The starting design is a 63-residue minibinder that lays two helices against a cyclic nucleotide-binding domain-containing protein from Pseudochelatococcus lubricantis. Every structure and binding outcome here is computed, and none has been measured.

Target sequence: MALNDEITVLSSLPALRGFEQGALRRIALSVQTRILRAGDTLYRRGEAAEGAYVVMSGEIALVDAAGNTVALARPGDMLGELALLIEIEWRETATARRSASVMRVSRALMRRILGEFPASAAAFQVEIAGRVSALSGELERVRQSLLALDGAAPGGDETMGAAP

Starting design: MSKKKREKLEEKAEHASHRLRKELEEQKKKGNPNAEKNFRELVRLAYKEFNEFEEELEKAEKR

Structure prediction before any mutation:
Amino acid sequence: MALNDEITVLSSLPALRGFEQGALRRIALSVQTRILRAGDTLYRRGEAAEGAYVVMSGEIALVDAAGNTVALARPGDMLGELALLIEIEWRETATARRSASVMRVSRALMRRILGEFPASAAAFQVEIAGRVSALSGELERVRQSLLALDGAAPGGDETMGAAP
Amino acid sequence: MSKKKREKLEEKAEHASHRLRKELEEQKKKGNPNAEKNFRELVRLAYKEFNEFEEELEKAEKR
Repeated sequence: MALNDEITVLSSLPALRGFEQGALRRIALSVQTRILRAGDTLYRRGEAAEGAYVVMSGEIALVDAAGNTVALARPGDMLGELALLIEIEWRETATARRSASVMRVSRALMRRILGEFPASAAAFQVEIAGRVSALSGELERVRQSLLALDGAAPGGDETMGAAP
Repeated sequence: MSKKKREKLEEKAEHASHRLRKELEEQKKKGNPNAEKNFRELVRLAYKEFNEFEEELEKAEKR
């Protein structure tokens, strides 16, 4: 895998939007590449995430606790963006559906990069703050859905409009 | 899912959403002294609140 290809993929990631070229180069020089065969497990639900993964080739299936595939990660996708900043646990098991390769970007590496490249750190903060805002919006959307259930379901039965 | 469980989840979602918005507003006001550290704590809070809510929702749906 050529260094320029890695830099190109990193520059396309939403989480790294606005990173300085020097920062992207330092990340690319320091990432660990992992090759997976079909059926290999990249990480398991409940394990601590020490960094993020960027899919370079192949496909990674995200499988929930019941065994259902709930998402596919494809080339150019990043898994575990928040793990670049904080300790998280994987919420799904990631399994390669066919031969795949991923770059591992560790939290320790990211911390060093953000300390060395202030403009990249500011850009990262903007992108992750947007992520936090999106999570807050998801919570609000679920709240409104729960309120809609309370307003609709019990009243319908109590009208007795269909009563014999 | 019971009405009491839905009300509990709604209250938790409202509280978490409000706290995150408030903290985001505070981060904007402070400028950037120790911004990275304070930002990490905000993100950790968001992660914790979202995961706890998801766990409660999952439990309520399985009942």

The binder's first helix follows a target helix from A129 to D150, with binder E10, A13 and E14 gathered around target R143. On the second helix, binder F39, V43 and Y47 cover a nonpolar patch that includes target L85, I86, I88 and I128, while binder F50 and F53 meet target L139. Each candidate makes its changes to the best design so far and is compared with it.

## Candidate 1: E10L and A13I

Claim: the E10L, A13I variant is a better binder than the starting design. Agree or disagree?

Prediction: Disagree; it binds worse. Both first-helix residues originally touch target R143, E10 through a salt bridge. The variant cannot be placed reliably, so its contacts are unknown. Lost charge or added bulk could be responsible.

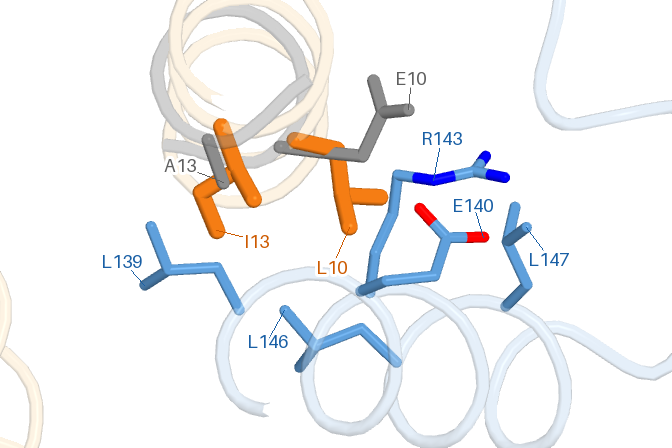
E10L and A13I near target R143, L146 and L147, with old side chains gray, new ones orange and target residues blue. The close-ups each come from a single predicted structure, whose polar contacts are dashed; the discussion ignores those that don't recur across predictions.

## Candidate 2: E7W

Does E7W sacrifice binding strength?

Prediction: No, strength is preserved. On the first helix, E7 sits near the like-charged target D150. Tryptophan removes that pairing but finds no lasting contact, suggesting that this position matters little. The starting design stays.

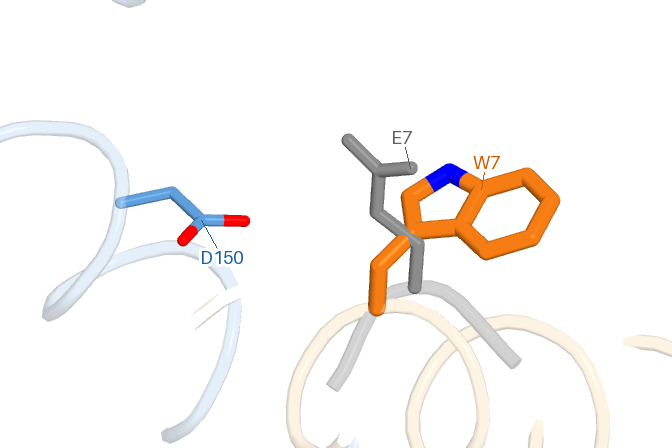
E7W beside target D150.

## Candidate 3: A13F

Is A13F a gain-of-affinity change?

Prediction: No, it reduces affinity. The small methyl group of A13 rests against target R143. With phenylalanine there, the binder's placement becomes uncertain, probably because the ring needs more room than the site offers. The change is dropped.

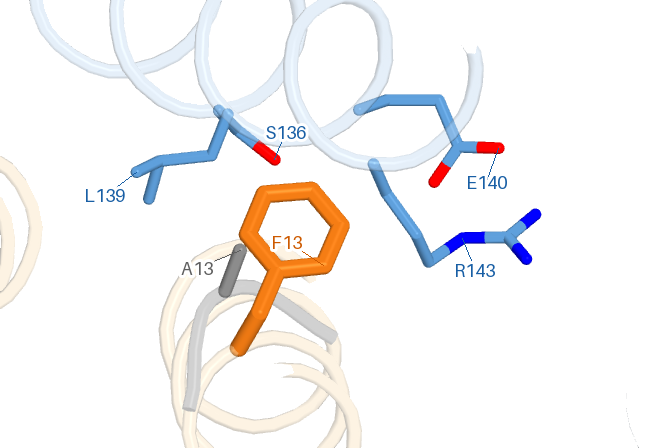
A13F with target L139, E140 and R143.

## Candidate 4: F39I and L42K

Should we worry that F39I with L42K might wreck binding?

Prediction: Yes, binding worsens greatly. On the second helix, F39 fits against target L85, Q125, I128 and A129, while L42 has no regular partner on the target. No dependable bound structure emerges. Isoleucine may underfill the patch, or lysine may unsettle the binder's own fold.

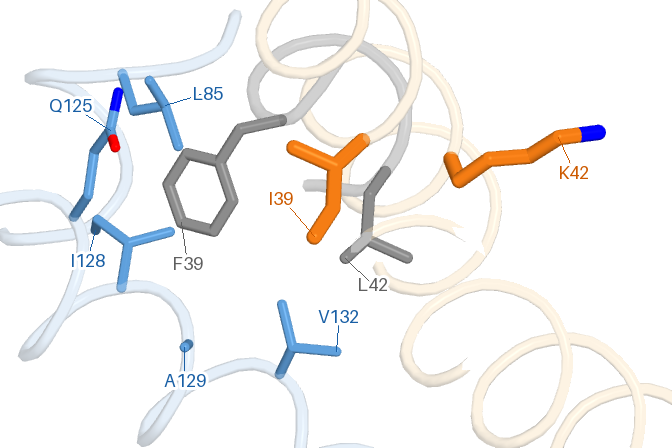
F39I and L42K near target L85, Q125, I128 and A129.

## Candidate 5: L9I and V43K

Claim: L9I with V43K improves on the best design so far. Agree or disagree?

Prediction: Disagree; binding weakens. L9 only grazes target L146, but V43 nestles among target L85, I86 and I128. The variant's position is unresolved. Burying a charge among nonpolar side chains is costly, making lysine the likelier culprit, though it is not tested alone.

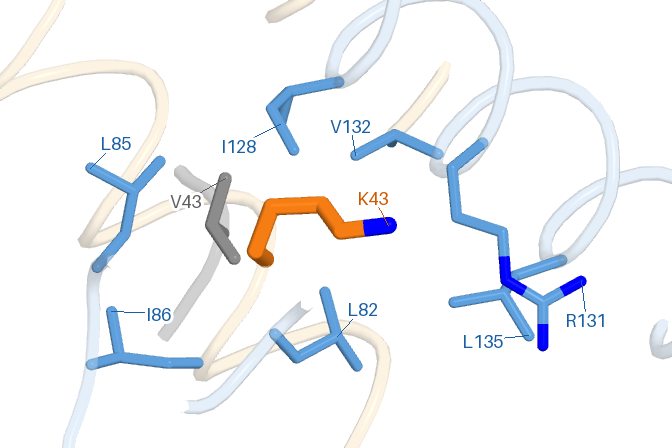
V43K among target L85, I86 and I128.

## Candidate 6: A16M and F50I

Do A16M and F50I cost binding strength?

Prediction: Yes, strength is lost. A16 brushes target L139 from the first helix, and F50 covers target L135 and L139 from the second. The variant has no trustworthy placement. Added bulk at 16, the missing ring at 50, or both could spoil the fit.

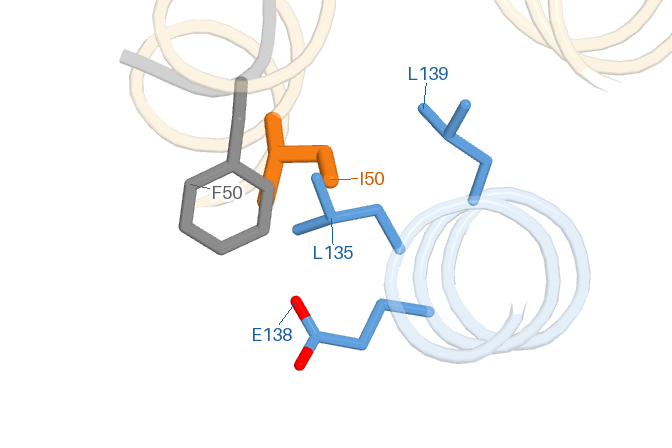
F50I with target L135, E138 and L139.

## Candidate 7: L24Q and F50W

Do L24Q and F50W bring a gain in affinity?

Prediction: Yes, affinity improves. L24 lies against target A129 and S133, and glutamine turns those contacts into hydrogen bonds, to the A129 backbone and to S133. W50 keeps the phenylalanine's hold on target L135 and L139 and extends to E138. Either gain could outweigh the contacts that binder S17 and L20 lose with target S136. Both changes are carried forward.

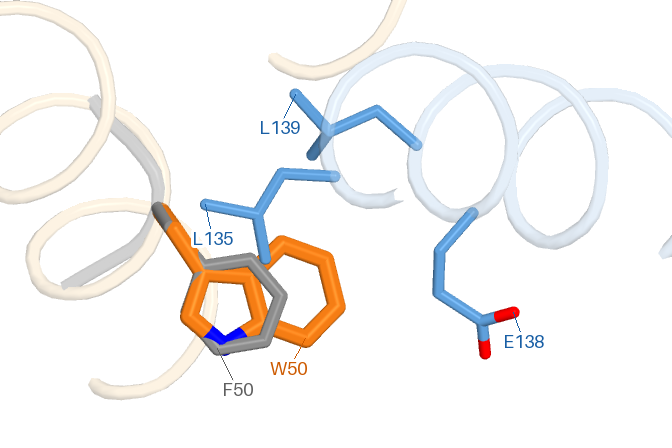
F50W against target L135, E138 and L139.

## Candidate 8: K3H, V43L and R44F

Is there reason to fear that K3H, V43L and R44F harm binding?

Prediction: Yes, binding worsens. H3 gains a hydrogen bond to target D150, and L43 adds target L82 to the valine's partners. F44 still touches target I86 but gives up the arginine's salt bridge with target E87. That loss or crowding at 43 may be to blame; extra contacts do not guarantee a better fit.

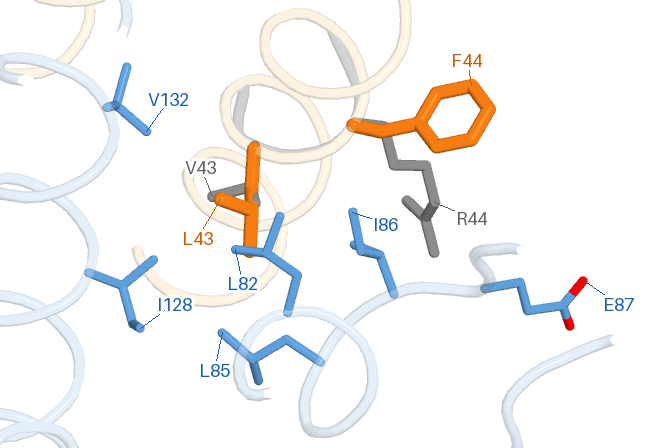
V43L and R44F near target L82, L85, I86 and E87.

## Candidate 9: L20I

Claim: the L20I variant binds better than the best design so far. Agree or disagree?

Prediction: Agree, it binds better. In the best design so far, L20 on the first helix only skims target S136 and L139. Isoleucine, which branches closer to the backbone, settles against S136. The snugger fit plausibly explains the gain, even though binder R44 loses its salt bridge with target E87. L20I is kept.

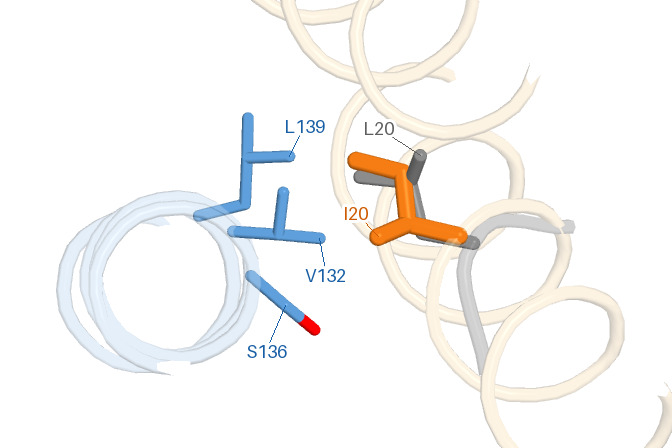
L20I near target V132, S136 and L139.

## Candidate 10: S17I and Y47R

Do S17I and Y47R sacrifice binding strength?

Prediction: No, strength is about the same. S17, here hydrogen-bonded to target S136 again, gives way to an isoleucine touching target L139 and E140. R47 retains target I88 but loses the tyrosine's contact with I86 and its hydrogen bond to the E89 backbone. Gains and losses may cancel, and neither change is kept.

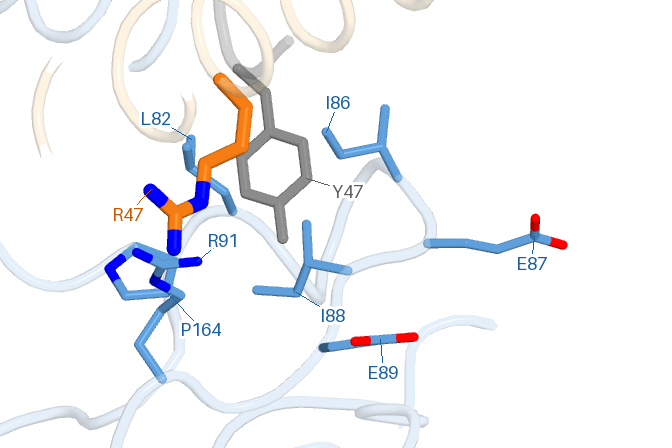
Y47R beside target I86, I88 and E89.

## Candidate 11: A16M

Does A16M on its own raise affinity?

Prediction: No, it reduces affinity sharply. Alanine and methionine both touch target L139, so the contacts do not explain the drop. The longer side chain may strain a tight space, which would also fit candidate 6. A16 stays.

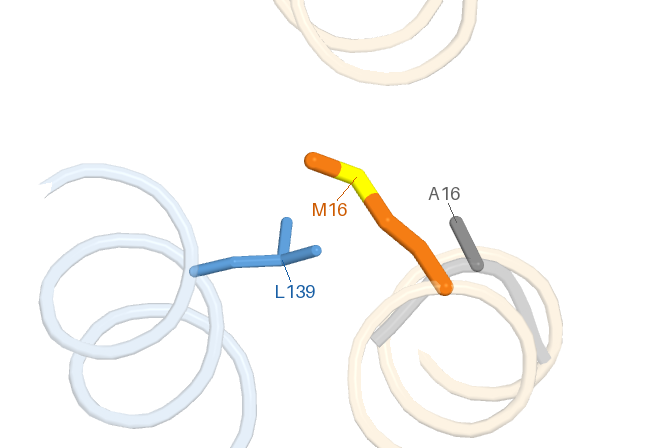
A16M next to target L139.

## Candidate 12: N51K

Should we be concerned that N51K might ruin binding?

Prediction: No, it seems to leave binding alone. N51, on the second helix, hydrogen-bonds to target R91. Lysine trades that bond for a salt bridge with target E89 but brings its positive charge close to R91. Attraction and repulsion may balance, and N51 stays.

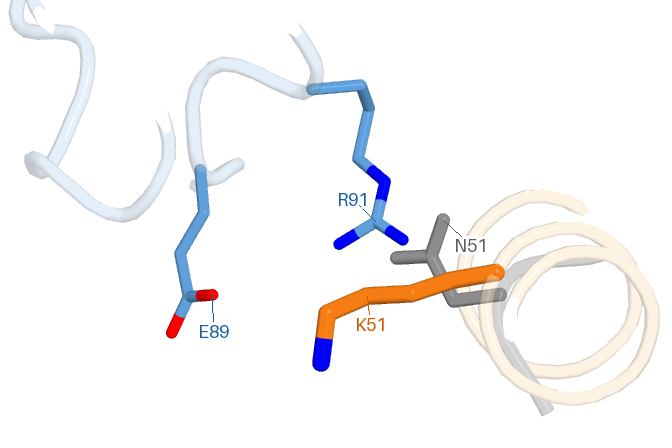
N51K with target E89 and R91.

## Candidate 13: A13D

Claim: the A13D variant outdoes the best design so far. Agree or disagree?

Prediction: Disagree; it binds far worse. Since A13 touches target R143, aspartate might seem well placed for a salt bridge, yet no reliable complex results. The space may be too tight to hold a charged group, and target E140 nearby could repel it.

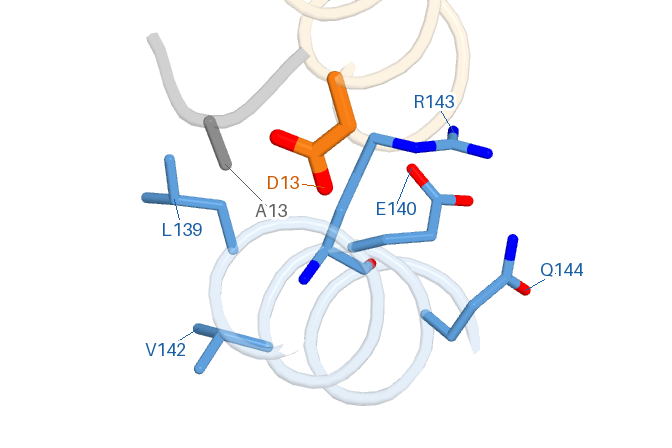
A13D laid onto the earlier design's pose, near target L139, E140 and R143.

## Candidate 14: A13N and A46G

Do A13N and A46G give up binding strength?

Prediction: Yes, a great deal of it. A13 meets target R143 and A46 meets target V132; the variant's contacts cannot be established. Glycine removes a methyl group and tends to loosen helices, so it may share the blame. Still, every replacement tried at 13 is larger than alanine and appears in a weaker design, pointing to a size limit.

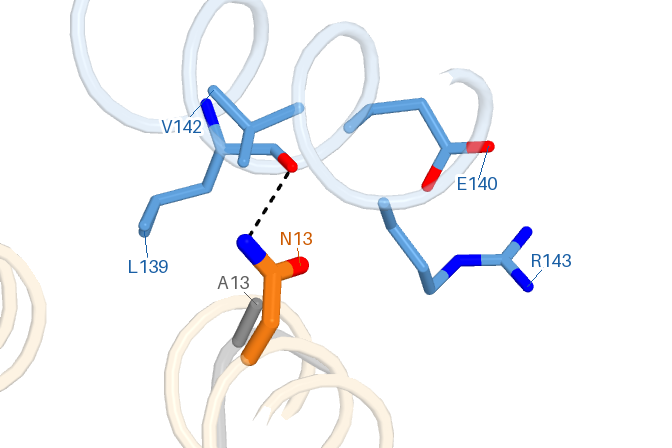
A13N near target L139, E140, V142 and R143.

## Candidate 15: S17A and Y47W

Are S17A and Y47W a gain-of-affinity pair?

Prediction: Yes, affinity rises. A17 exchanges the serine's hydrogen bond to target S136 for contact with target L139. W47 loses the tyrosine's bond to the target E89 backbone but lies across I86, I88 and E89, and binder E58 gains a salt bridge with target R91. Broader nonpolar coverage and alanine's preference for helices may both help. The pair is carried forward.

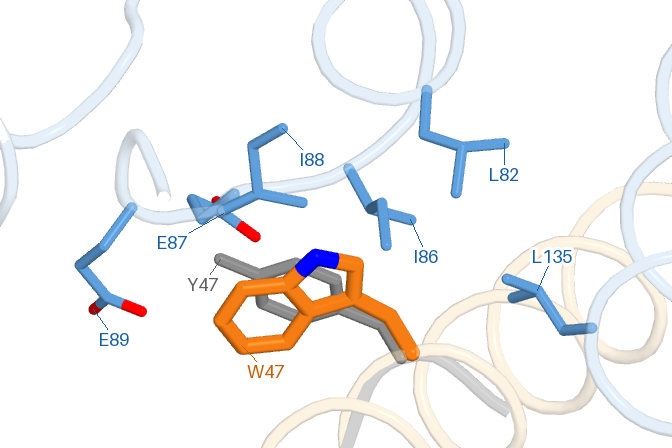
Y47W with target I86, I88 and E89.

## Candidate 16: R21S

Should we worry about what R21S does to binding?

Prediction: Yes, binding weakens. In the best design so far, R21 on the first helix leans on target S136, which the short serine scarcely reaches. Binder Q24 also loses its bond to the target A129 backbone, and binder E58 its salt bridge with target R91. The long side chain may steady the binder's seating, and R21 stays.

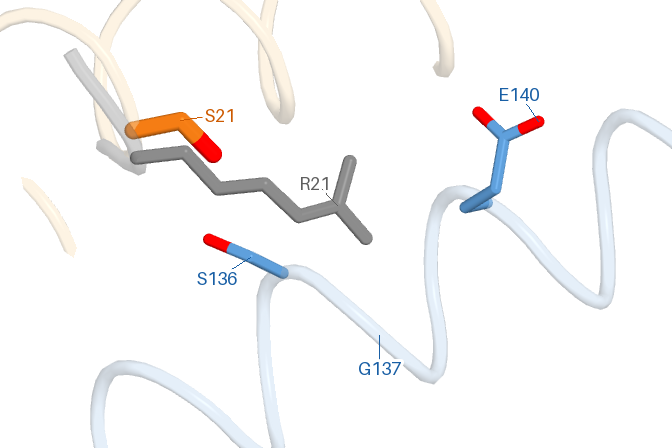
R21S near target S136, G137 and E140.

## Candidate 17: E10A, E54M and E55S

Claim: E10A, E54M and E55S together make a better binder. Agree or disagree?

Prediction: Agree, binding improves. A10 still touches target R143 and L147, although the salt bridge and the L146 contact are gone. On the second helix, E54 and E55 hardly reach target R91, whereas M54 rests on target E138 and S55 hydrogen-bonds to R91. Closer contacts and less negative charge near E138 may help, but no single change can be credited. All three are kept.

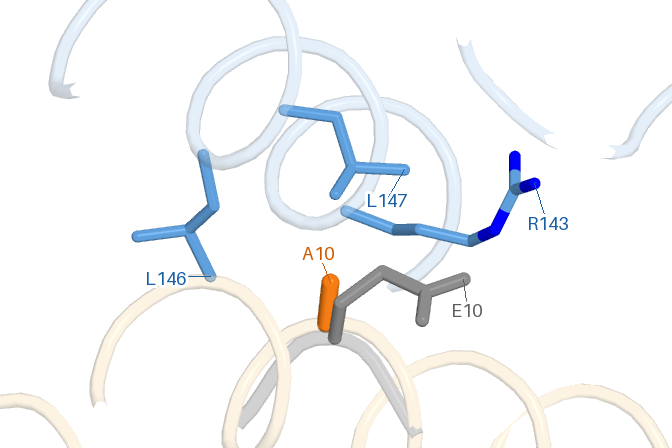
E10A beside target R143, L146 and L147.

## Candidate 18: A10L, F39Q and K62F

Do A10L, F39Q and K62F sacrifice binding strength?

Prediction: Yes, strength falls. L10 regains target L146, and F62, near the binder's end, finds a new contact with target A66. Q39 hydrogen-bonds to the target Q125 backbone but loses the phenylalanine's contacts with L85 and A129, while binder V43 shifts from target I128 to L82. Losing the ring is a plausible cause, consistent with candidate 4, though neither candidate isolates it.

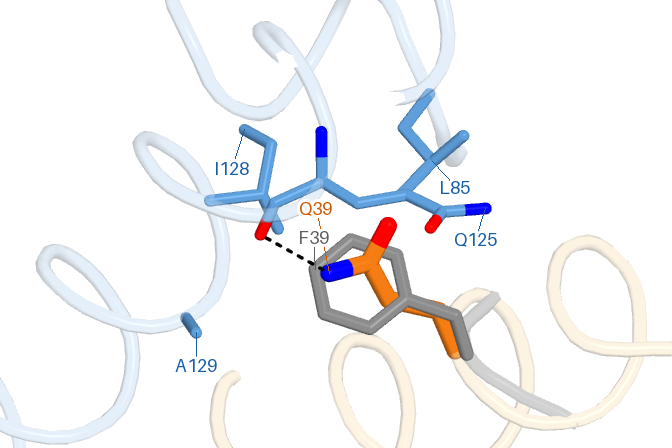
F39Q with target L85, Q125, I128 and A129.

## Candidate 19: A17P and M54S

Do A17P and M54S increase affinity?

Prediction: No, affinity drops steeply. P17 touches target S136 and L139 as alanine does, but proline breaks a helix's backbone hydrogen bonding. Distortion could explain why binder A10 loses target R143 and binder I20 loses target S136. S54 also gives up the methionine's contact with target E138, and binder W50 loses its hydrogen bond there. Neither change is kept.

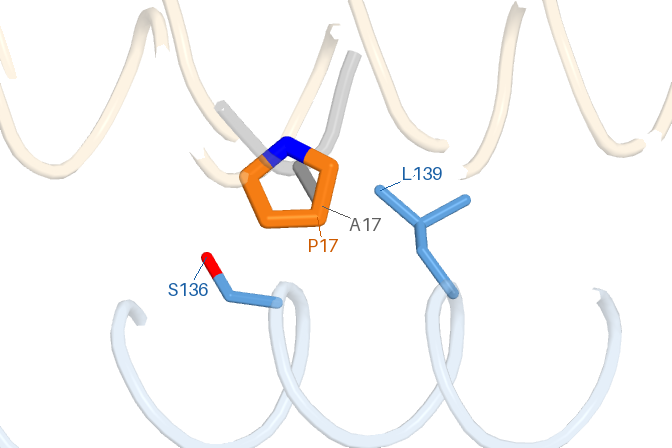
A17P against target S136 and L139.

## The best design overall

Candidate 17 is the best design, predicted to bind far better than the start. It carries E10A, S17A, L20I, L24Q, Y47W, F50W, E54M and E55S, and its interface is modelled with confidence.

Final design: MSKKKREKLAEKAEHAAHRIRKEQEEQKKKGNPNAEKNFRELVRLAWKEWNEFMSELEKAEKR

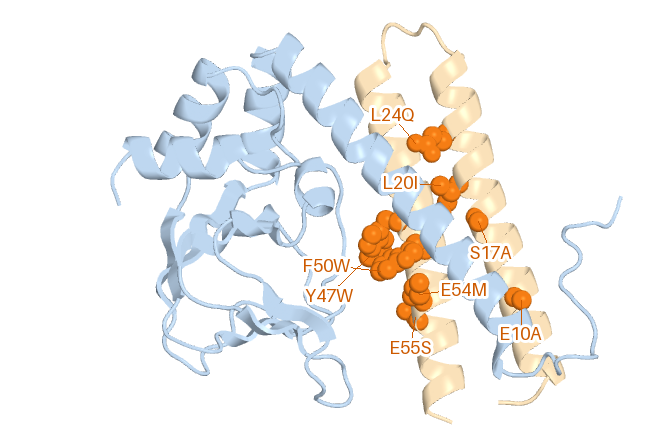
The final complex, with the target pale blue, the binder pale orange and side chains that differ from the start as orange spheres.

## What this target wants

Along the binder's second helix, the predictions favor broad nonpolar coverage: F39 and a compact V43 over target L85 and I128, W47 over target I86 and I88, and W50 and F53 around target L139. At the edge, they favor M54 against target E138 and polar residues at 51, 55 and 58 facing target R91. Several of these arrive alongside other changes, so their individual worth is uncertain.

Along the first helix, they favor a close fit, with alanine at 13 against target R143 and at 16 near target L139. Alanine also suits 10 and 17, although a larger residue at 17 appears tolerable. Isoleucine at 20 and the long R21 serve target S136, and Q24 supplies hydrogen bonds to target A129 and S133.

The predictions argue most clearly against enlarging 13 or 16 and against shortening 21 to serine. From combined changes, they also warn against losing the ring at 39, burying a charge at 43, and putting proline or glycine within the contacting helices.